Engineer: The target is a reactive intermediate/imine deaminase from Bacteroidota. The site combines a helical surface, rich in charged and polar side chains, with neighbouring loops that expose proline, alanine and isoleucine. The binder is a nanobody, numbered sequentially along its chain.

Target sequence: MSNKIPYSPSLKTNDLLFISGQVGIDPAISKLKNESFESELRQVMDNLLTELKAHGLSFQDLVSTVIYLKDMKQYTELNNVYGSYFNGTYPTRTCIAVTDLPVGASVEISGIAQLK

Starting nanobody: QVQLQESGGGLVQAGGSLRLSCAASGRLSLRILMGWFRQAPGKEREFVTAINWSTGRTNYADSVKGRFTISRDNAKNTAYLQMNSLKPEDTAVYYCAGIEFDASLLRVKPKYWGQGTQVTVSS

Analyst: All the structures and outcomes here are computed predictions of the interface, and none is measured. Each mutant carries substitutions in the nanobody and is compared with the reference, the best design so far.

Engineer: Take alanine 103 to glycine and leucine 106 to phenylalanine, both in CDR3. The alanine rests on target Pro9, and the leucine grazes target Ile25 and Val103. Would this mutant outcompete the starting design?

Analyst: Yes, it is predicted to, and it becomes the reference with both substitutions. Phe106 settles against Ile25 and Val103, while Gly103 only skims the surface. Binder Ile99 also reaches target Ala28. The larger ring plausibly fills a hydrophobic patch, though the glycine may contribute too.

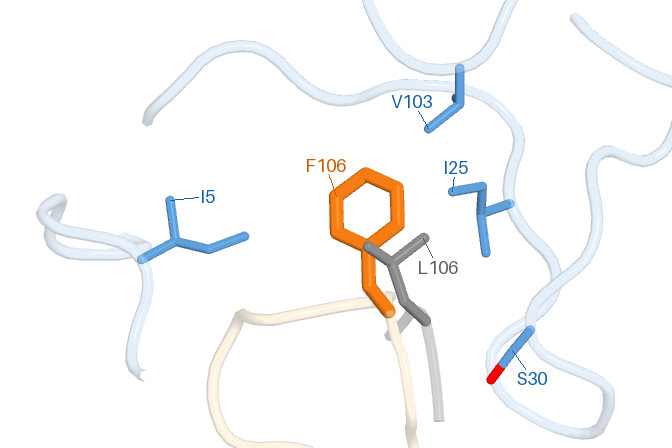
Leucine 106 to phenylalanine near target Ile25 and Val103, with the old side chain gray, the new one orange and target residues blue. Dashes in these pictures mark polar contacts in a single prediction; the discussion ignores those that don't recur across predictions.

Engineer: Are leucine 30 to tyrosine and threonine 55 to aspartate likely to make it stickier? In CDR1, Leu30 touches target Ala54. In CDR2, Thr55 hydrogen-bonds to target Asp46 and lies against Leu49 and Thr50.

Analyst: No, it is predicted to be far less sticky, with no reliable binding arrangement. Aspartate would put negative charge beside Asp46, a possible cause, although the tyrosine is not cleared.

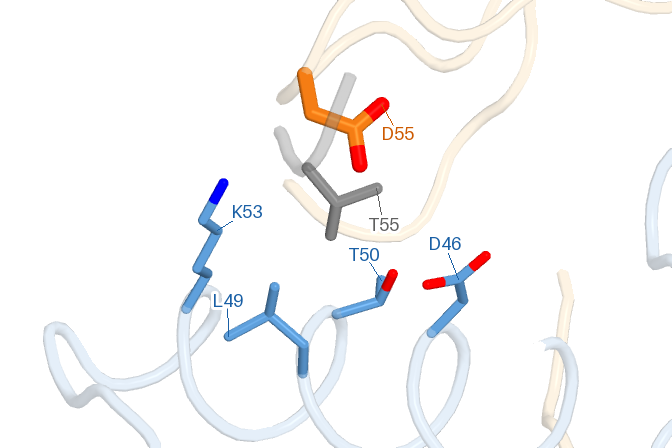
Threonine 55 to aspartate near target Asp46, Leu49 and Thr50.

Engineer: What about arginine 31 to asparagine with asparagine 52 to glutamate? Arg31 in CDR1 forms a salt bridge with target Glu51, and Asn52 in CDR2 hydrogen-bonds to target Asp46 and Thr50. Upgrade or downgrade?

Analyst: A large predicted downgrade, without a dependable complex. Removing a positive charge and adding a negative one probably suits this acidic stretch of helix poorly.

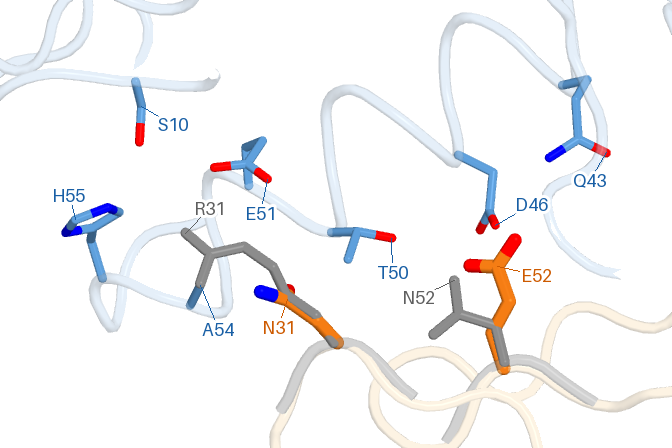
Arginine 31 to asparagine and asparagine 52 to glutamate, overlaid on the earlier pose near target Asp46 and Glu51.

Engineer: Do asparagine 59 to tyrosine and valine 108 to leucine make it stickier? Asn59 in CDR2 hydrogen-bonds to target Asp26, and the backbone of Val108 in CDR3 to target Ser30.

Analyst: No, it is modelled as about equally sticky, so the reference stays. Tyr59 spreads over target Asp26, Pro27 and Ala28 and hydrogen-bonds to Gln43. Leu108 keeps the backbone bond and reaches Pro27. Losing the Asp26 bond, and bringing binder Arg57 near the positive target Lys33, may offset those gains.

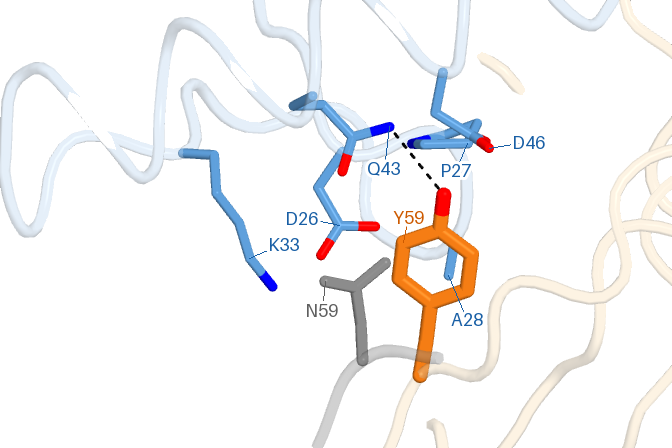
Asparagine 59 to tyrosine near target Asp26, Pro27 and Gln43.

Engineer: Would arginine 31 to tryptophan with threonine 55 to serine outcompete the reference? These positions hold target Glu51 and Asp46, respectively.

Analyst: No, it is expected to lose badly, and its placement is uncertain. Tryptophan cannot form the salt bridge. Serine keeps a hydroxyl but lacks threonine's methyl group, which may help seat it against the helix.

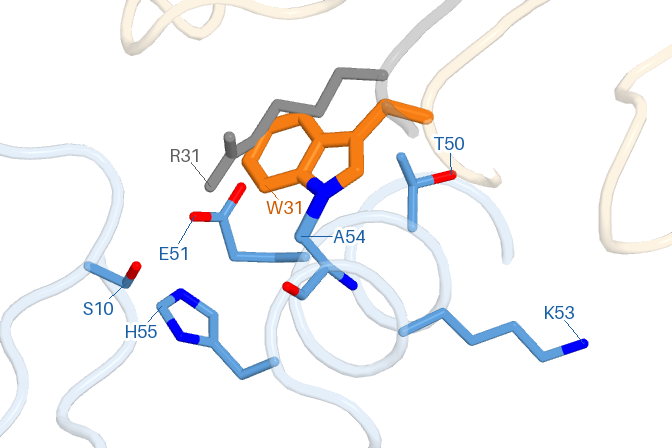
Arginine 31 to tryptophan near target Glu51 and Ala54.

Engineer: Are serine 54 to tyrosine and serine 104 to glycine likely to add stickiness? Ser54 in CDR2 sits against target Lys53, and Ser104 in CDR3 brushes target Tyr7.

Analyst: No, the prediction is far less sticky, with no convincing fit. Those modest contacts don't explain it, though tyrosine might crowd the helix or glycine might loosen CDR3.

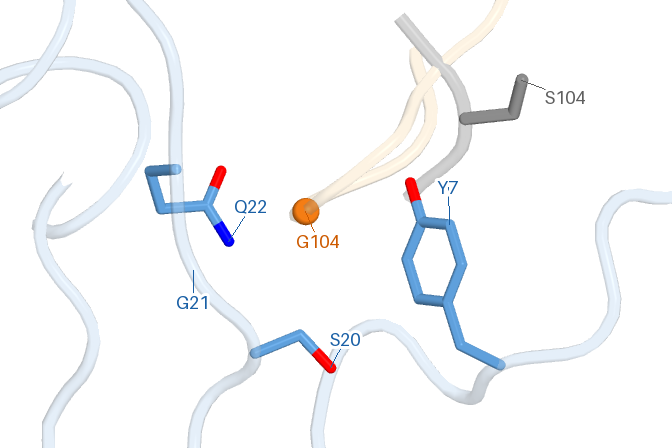
Serine 104 to glycine, overlaid on the earlier pose near target Tyr7.

Engineer: How about asparagine 52 to aspartate and asparagine 59 to isoleucine? The first hydrogen-bonds to target Asp46 and Thr50, the second to target Asp26. Upgrade or downgrade?

Analyst: A steep computed downgrade, leaving the binding mode unresolved. Aspartate has asparagine's shape but lacks its hydrogen-bond donor and would likely repel Asp46. Isoleucine's side chain cannot bond to Asp26 either.

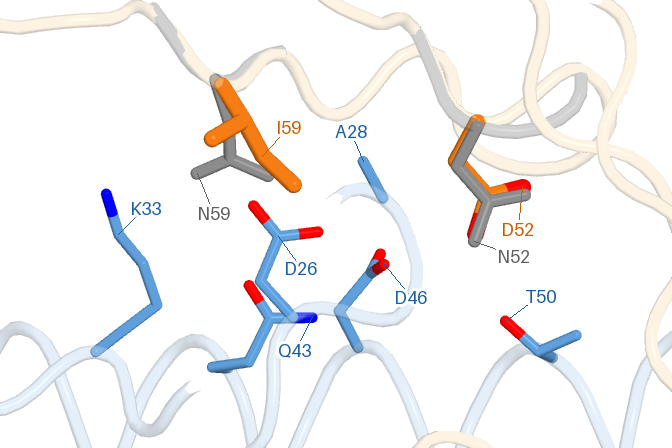
Asparagine 52 to aspartate and asparagine 59 to isoleucine, overlaid on the earlier pose near target Asp26 and Asp46.

Engineer: In CDR3, Ile99 touches target Ala28, and Phe106 covers target Ile25 and Val103. Do isoleucine 99 to methionine and phenylalanine 106 to leucine make it stickier?

Analyst: No, it is predicted to be less sticky. Met99 finds no lasting partner, and Leu106 shifts to target Ile5. That fits the ring being useful at 106, but the lost Ala28 contact could also matter.

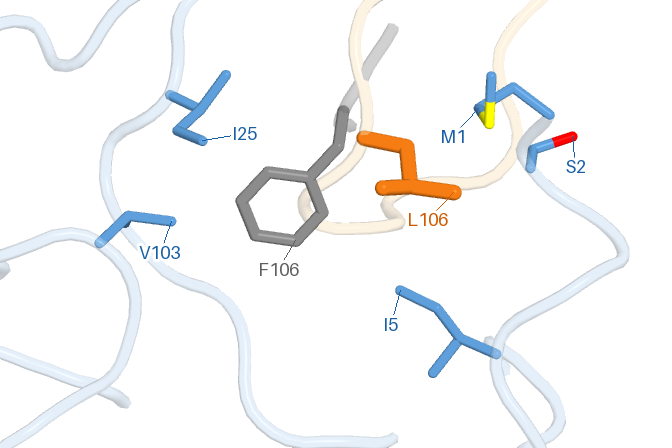
Phenylalanine 106 to leucine near target Ile5, Ile25 and Val103.

Engineer: Would serine 54 to arginine with glycine 103 to asparagine beat the reference? Ser54 meets target Lys53, while Gly103 lightly contacts target Tyr7, Pro9 and Glu51.

Analyst: No, it is expected to fall far behind, with no trustworthy pose. Position 54 may lack room for either arginine or tyrosine, and arginine would also face a positive lysine. Asn103 could add crowding of its own.

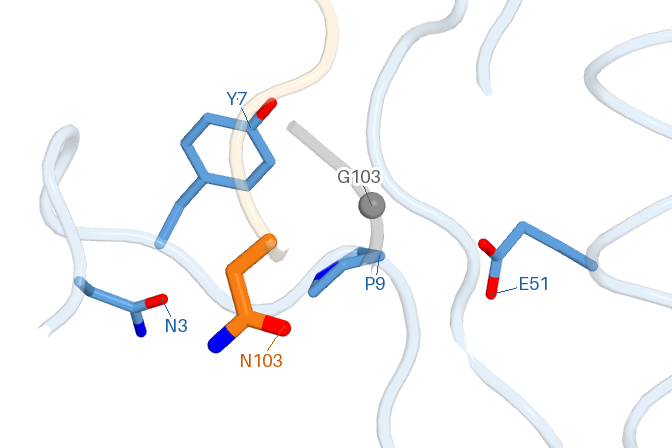
Glycine 103 to asparagine near target Tyr7, Pro9 and Glu51.

Engineer: Are arginine 31 to glutamine and phenylalanine 101 to leucine likely to make it stickier? Arg31 pairs with target Glu51, and Phe101 in CDR3 lies on target Pro27 and Thr50.

Analyst: No, far less sticky by prediction, and no clear complex emerges. Glutamine can hydrogen-bond but offers Glu51 no charge, and leucine may cover less surface than the ring.

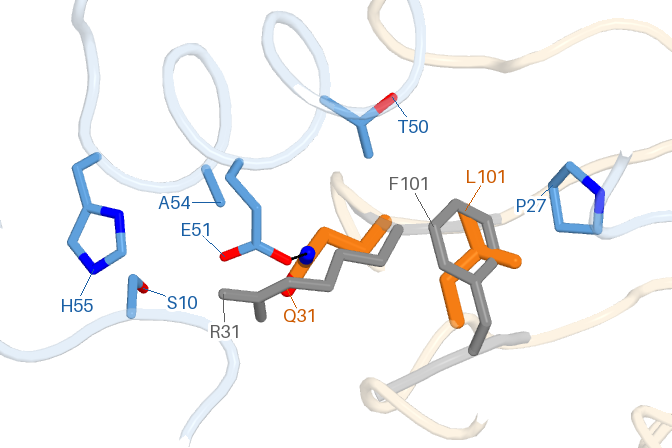
Arginine 31 to glutamine and phenylalanine 101 to leucine near target Pro27, Thr50 and Glu51.

Engineer: Is arginine 31 to histidine with leucine 105 to tryptophan an upgrade or a downgrade? Arg31 bridges to target Glu51, and Leu105 in CDR3 nestles against target Ile25 and Pro27.

Analyst: A major predicted downgrade, with the orientation in doubt. Histidine is shorter and mostly neutral, so probably a poor stand-in for arginine. Tryptophan may also be too bulky.

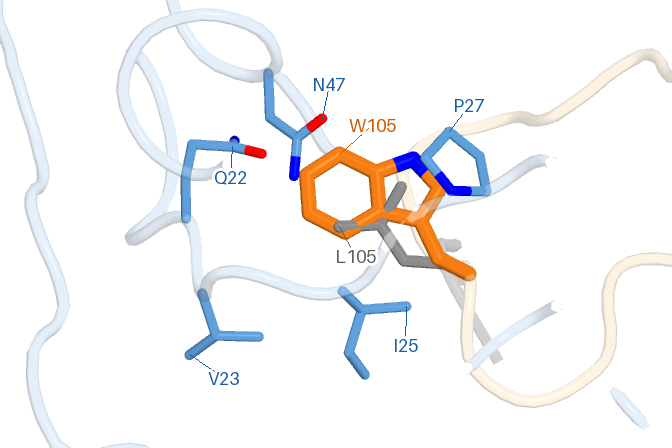
Leucine 105 to tryptophan near target Ile25 and Pro27.

Engineer: Do arginine 31 to aspartate and asparagine 52 to glutamine improve stickiness? The original residues engage target Glu51, and Asp46 and Thr50, respectively.

Analyst: No, it is modelled as much less sticky and cannot be placed reliably. Aspartate likely turns attraction to Glu51 into repulsion, while glutamine's extra carbon may carry the amide past its partners.

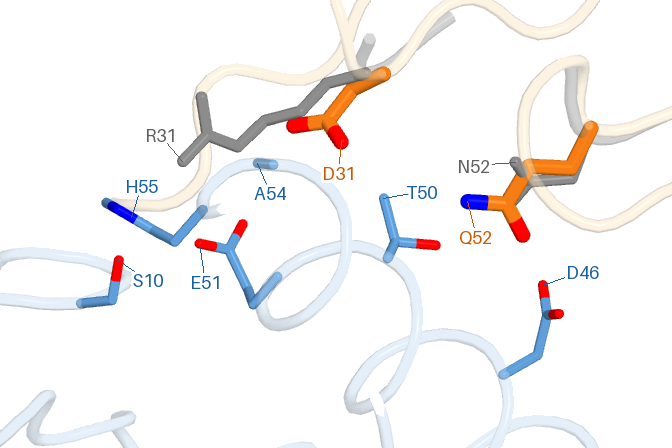
Arginine 31 to aspartate and asparagine 52 to glutamine, overlaid on the earlier pose near target Asp46 and Glu51.

Engineer: Would asparagine 52 to leucine with phenylalanine 106 to glycine outcompete the reference? Asn52 bonds to target Asp46 and Thr50, and Phe106 rests on target Ile25 and Val103.

Analyst: No, it is predicted to lose heavily, without a credible bound structure. Leucine's side chain cannot hydrogen-bond and glycine has none, so polar and hydrophobic anchors probably go together.

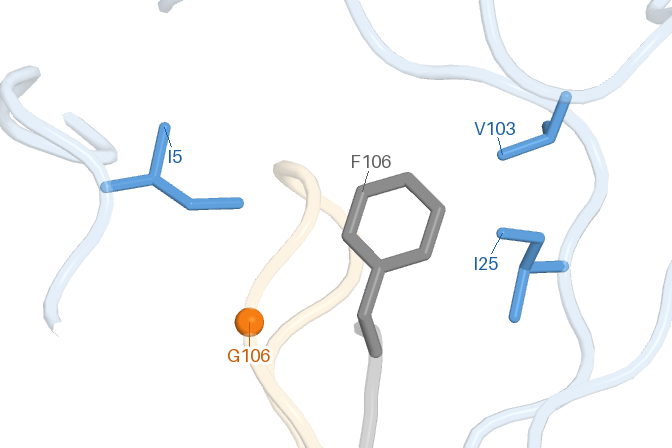
Phenylalanine 106 to glycine, overlaid on the earlier pose near target Ile25 and Val103.

Engineer: Are leucine 30 to lysine and phenylalanine 101 to methionine likely to make it stickier? Leu30 touches target Ala54, and Phe101 touches target Pro27 and Thr50.

Analyst: No, predicted binding is about unchanged, and the reference stays. Lys30 still meets Ala54, and Met101 keeps Pro27 but leaves Thr50. Binder Arg57 and Asn59 gain contact with target Gln43. Flexible carbon chains seem adequate at both substituted positions.

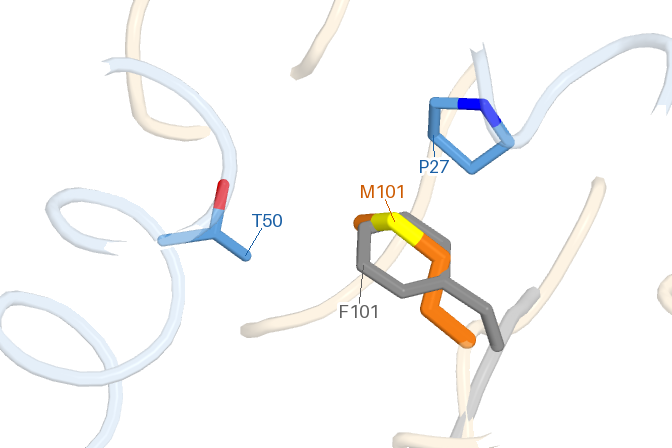
Phenylalanine 101 to methionine near target Pro27 and Thr50.

Engineer: Then pair phenylalanine 101 to methionine with arginine 31 to asparagine, changing the partners of target Pro27, Thr50 and Glu51. Upgrade or downgrade?

Analyst: A large predicted downgrade, with no assured fit. Since Met101 is tolerated alongside Lys30, losing the Arg31 salt bridge is the likelier cause.

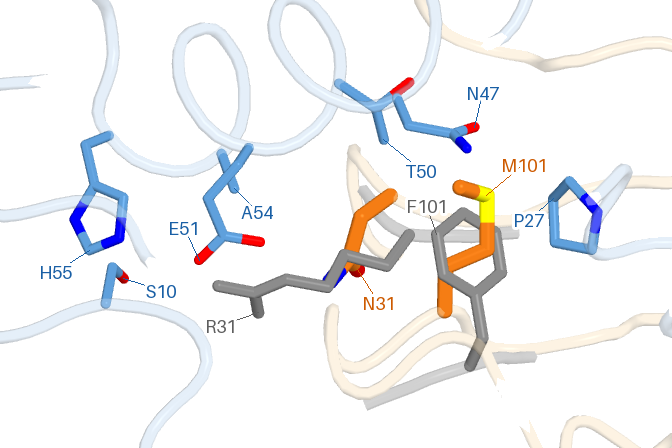
Arginine 31 to asparagine and phenylalanine 101 to methionine near target Pro27 and Glu51.

Engineer: Does phenylalanine 101 to methionine with aspartate 102 to phenylalanine make it stickier? Phe101 lies on target Pro27 and Thr50, and Asp102 only grazes target Pro9.

Analyst: No, it is computed to be less sticky. Met101 keeps both contacts, Phe102 still just skims Pro9, and binder Ser104 and Leu105 even gain partners. The contacts don't explain the drop. Perhaps the aspartate helps shape CDR3.

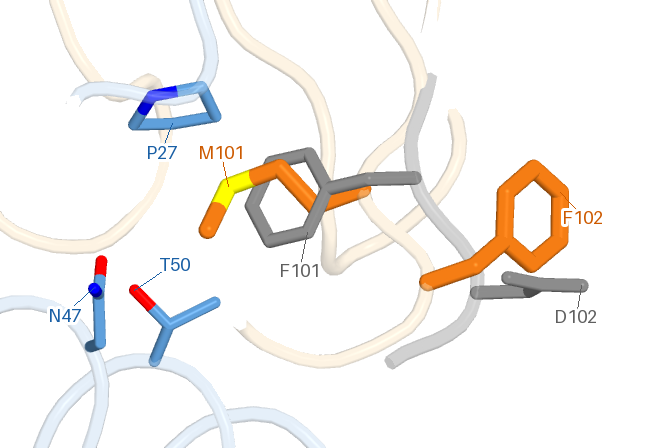
Phenylalanine 101 to methionine and aspartate 102 to phenylalanine near target Pro27 and Thr50.

Engineer: Would leucine 33 to valine with arginine 57 to serine outcompete the reference? Leu33 in CDR1 touches target Pro27 and Ala28. Arg57 in CDR2 lies along target Arg42 and Asp46 and hydrogen-bonds to Gln43.

Analyst: Yes, it is predicted to, and both substitutions enter the new reference. Val33 keeps the same partners, and Ser57 hydrogen-bonds to Asp46. Removing a positive charge beside Arg42 may help, as might a closer fit from valine.

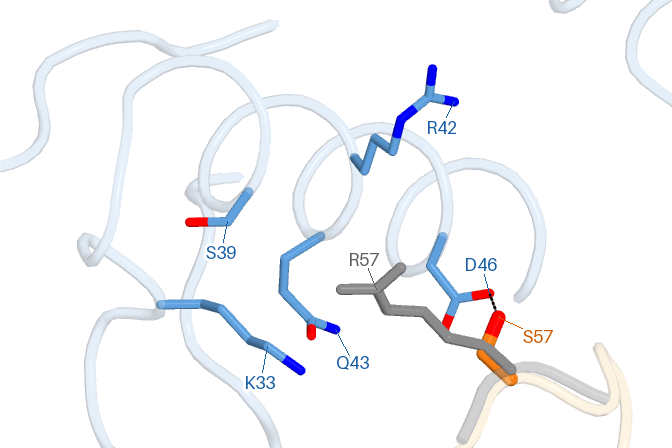
Arginine 57 to serine near target Arg42, Gln43 and Asp46.

Engineer: Are arginine 31 to histidine and alanine 50 to tyrosine likely to make it stickier? Arg31 still pairs with target Glu51, and Ala50 in CDR2 brushes target Ala28.

Analyst: No, the prediction is far less sticky. His31 hydrogen-bonds to Glu51, and Tyr50 bonds to target Asp26 and touches Ala28, but binder framework Phe47 loses target Ala28 and Ile29. The new bonds apparently cannot repay the lost salt bridge and framework packing.

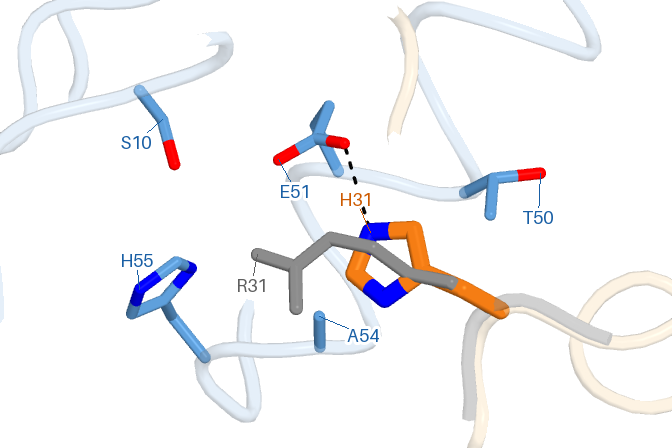
Arginine 31 to histidine near target Thr50 and Glu51.

Engineer: What about serine 57 to phenylalanine with proline 110 to tyrosine? Ser57 bonds to target Asp46, and Pro110 in CDR3 has no persistent target contact. Upgrade or downgrade?

Analyst: A predicted upgrade, and both are kept. Phe57 lies across target Arg42, Gln43 and Asp46, plausibly covering their carbon-rich stems without arginine's charge. Binder Asn59 gains target Lys33 and Gln43, and framework Lys65 forms a salt bridge with target Glu35. Tyr110 makes no lasting contact, but an indirect contribution remains possible.

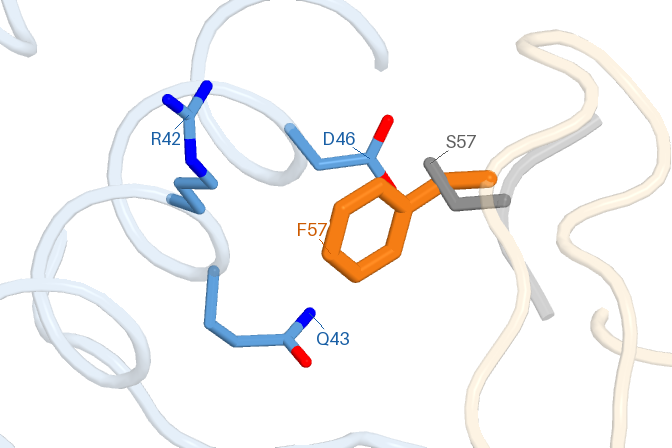
Serine 57 to phenylalanine near target Arg42, Gln43 and Asp46.

Engineer: Which design is best overall?

Analyst: That last mutant, with Val33, Phe57, Gly103, Phe106 and Tyr110. Its predicted binding is far better than the start's, and its interface is modelled with confidence.

Final nanobody: QVQLQESGGGLVQAGGSLRLSCAASGRLSLRIVMGWFRQAPGKEREFVTAINWSTGFTNYADSVKGRFTISRDNAKNTAYLQMNSLKPEDTAVYYCAGIEFDGSLFRVKYKYWGQGTQVTVSS

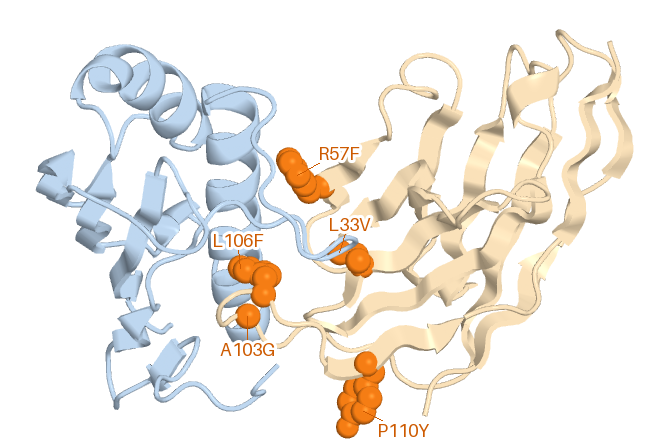
The final complex, with the target pale blue, the binder pale orange and side chains that differ from the start as orange spheres.

Engineer: So what does this target want from a binder?

Analyst: Along the target's helical surface, the predictions favor precise polar partners: binder Arg31 for target Glu51, binder Asn52 and Thr55 for target Asp46 and Thr50, and a small residue at binder position 54. Every mutant altering these positions fares far worse, though each carries a second substitution. At binder position 57, an uncharged ring suits the surface beside target Arg42.

On the loops, they favor hydrophobic cover of target Ile25, Pro27, Ala28 and Ile29, supplied by binder Val33, Phe47, Ile99, Phe101 and Phe106, with binder Asn59 bonding to target Asp26. They disfavor acidic side chains facing target Asp46 or Glu51, and bulk that displaces framework packing, even when it brings new contacts.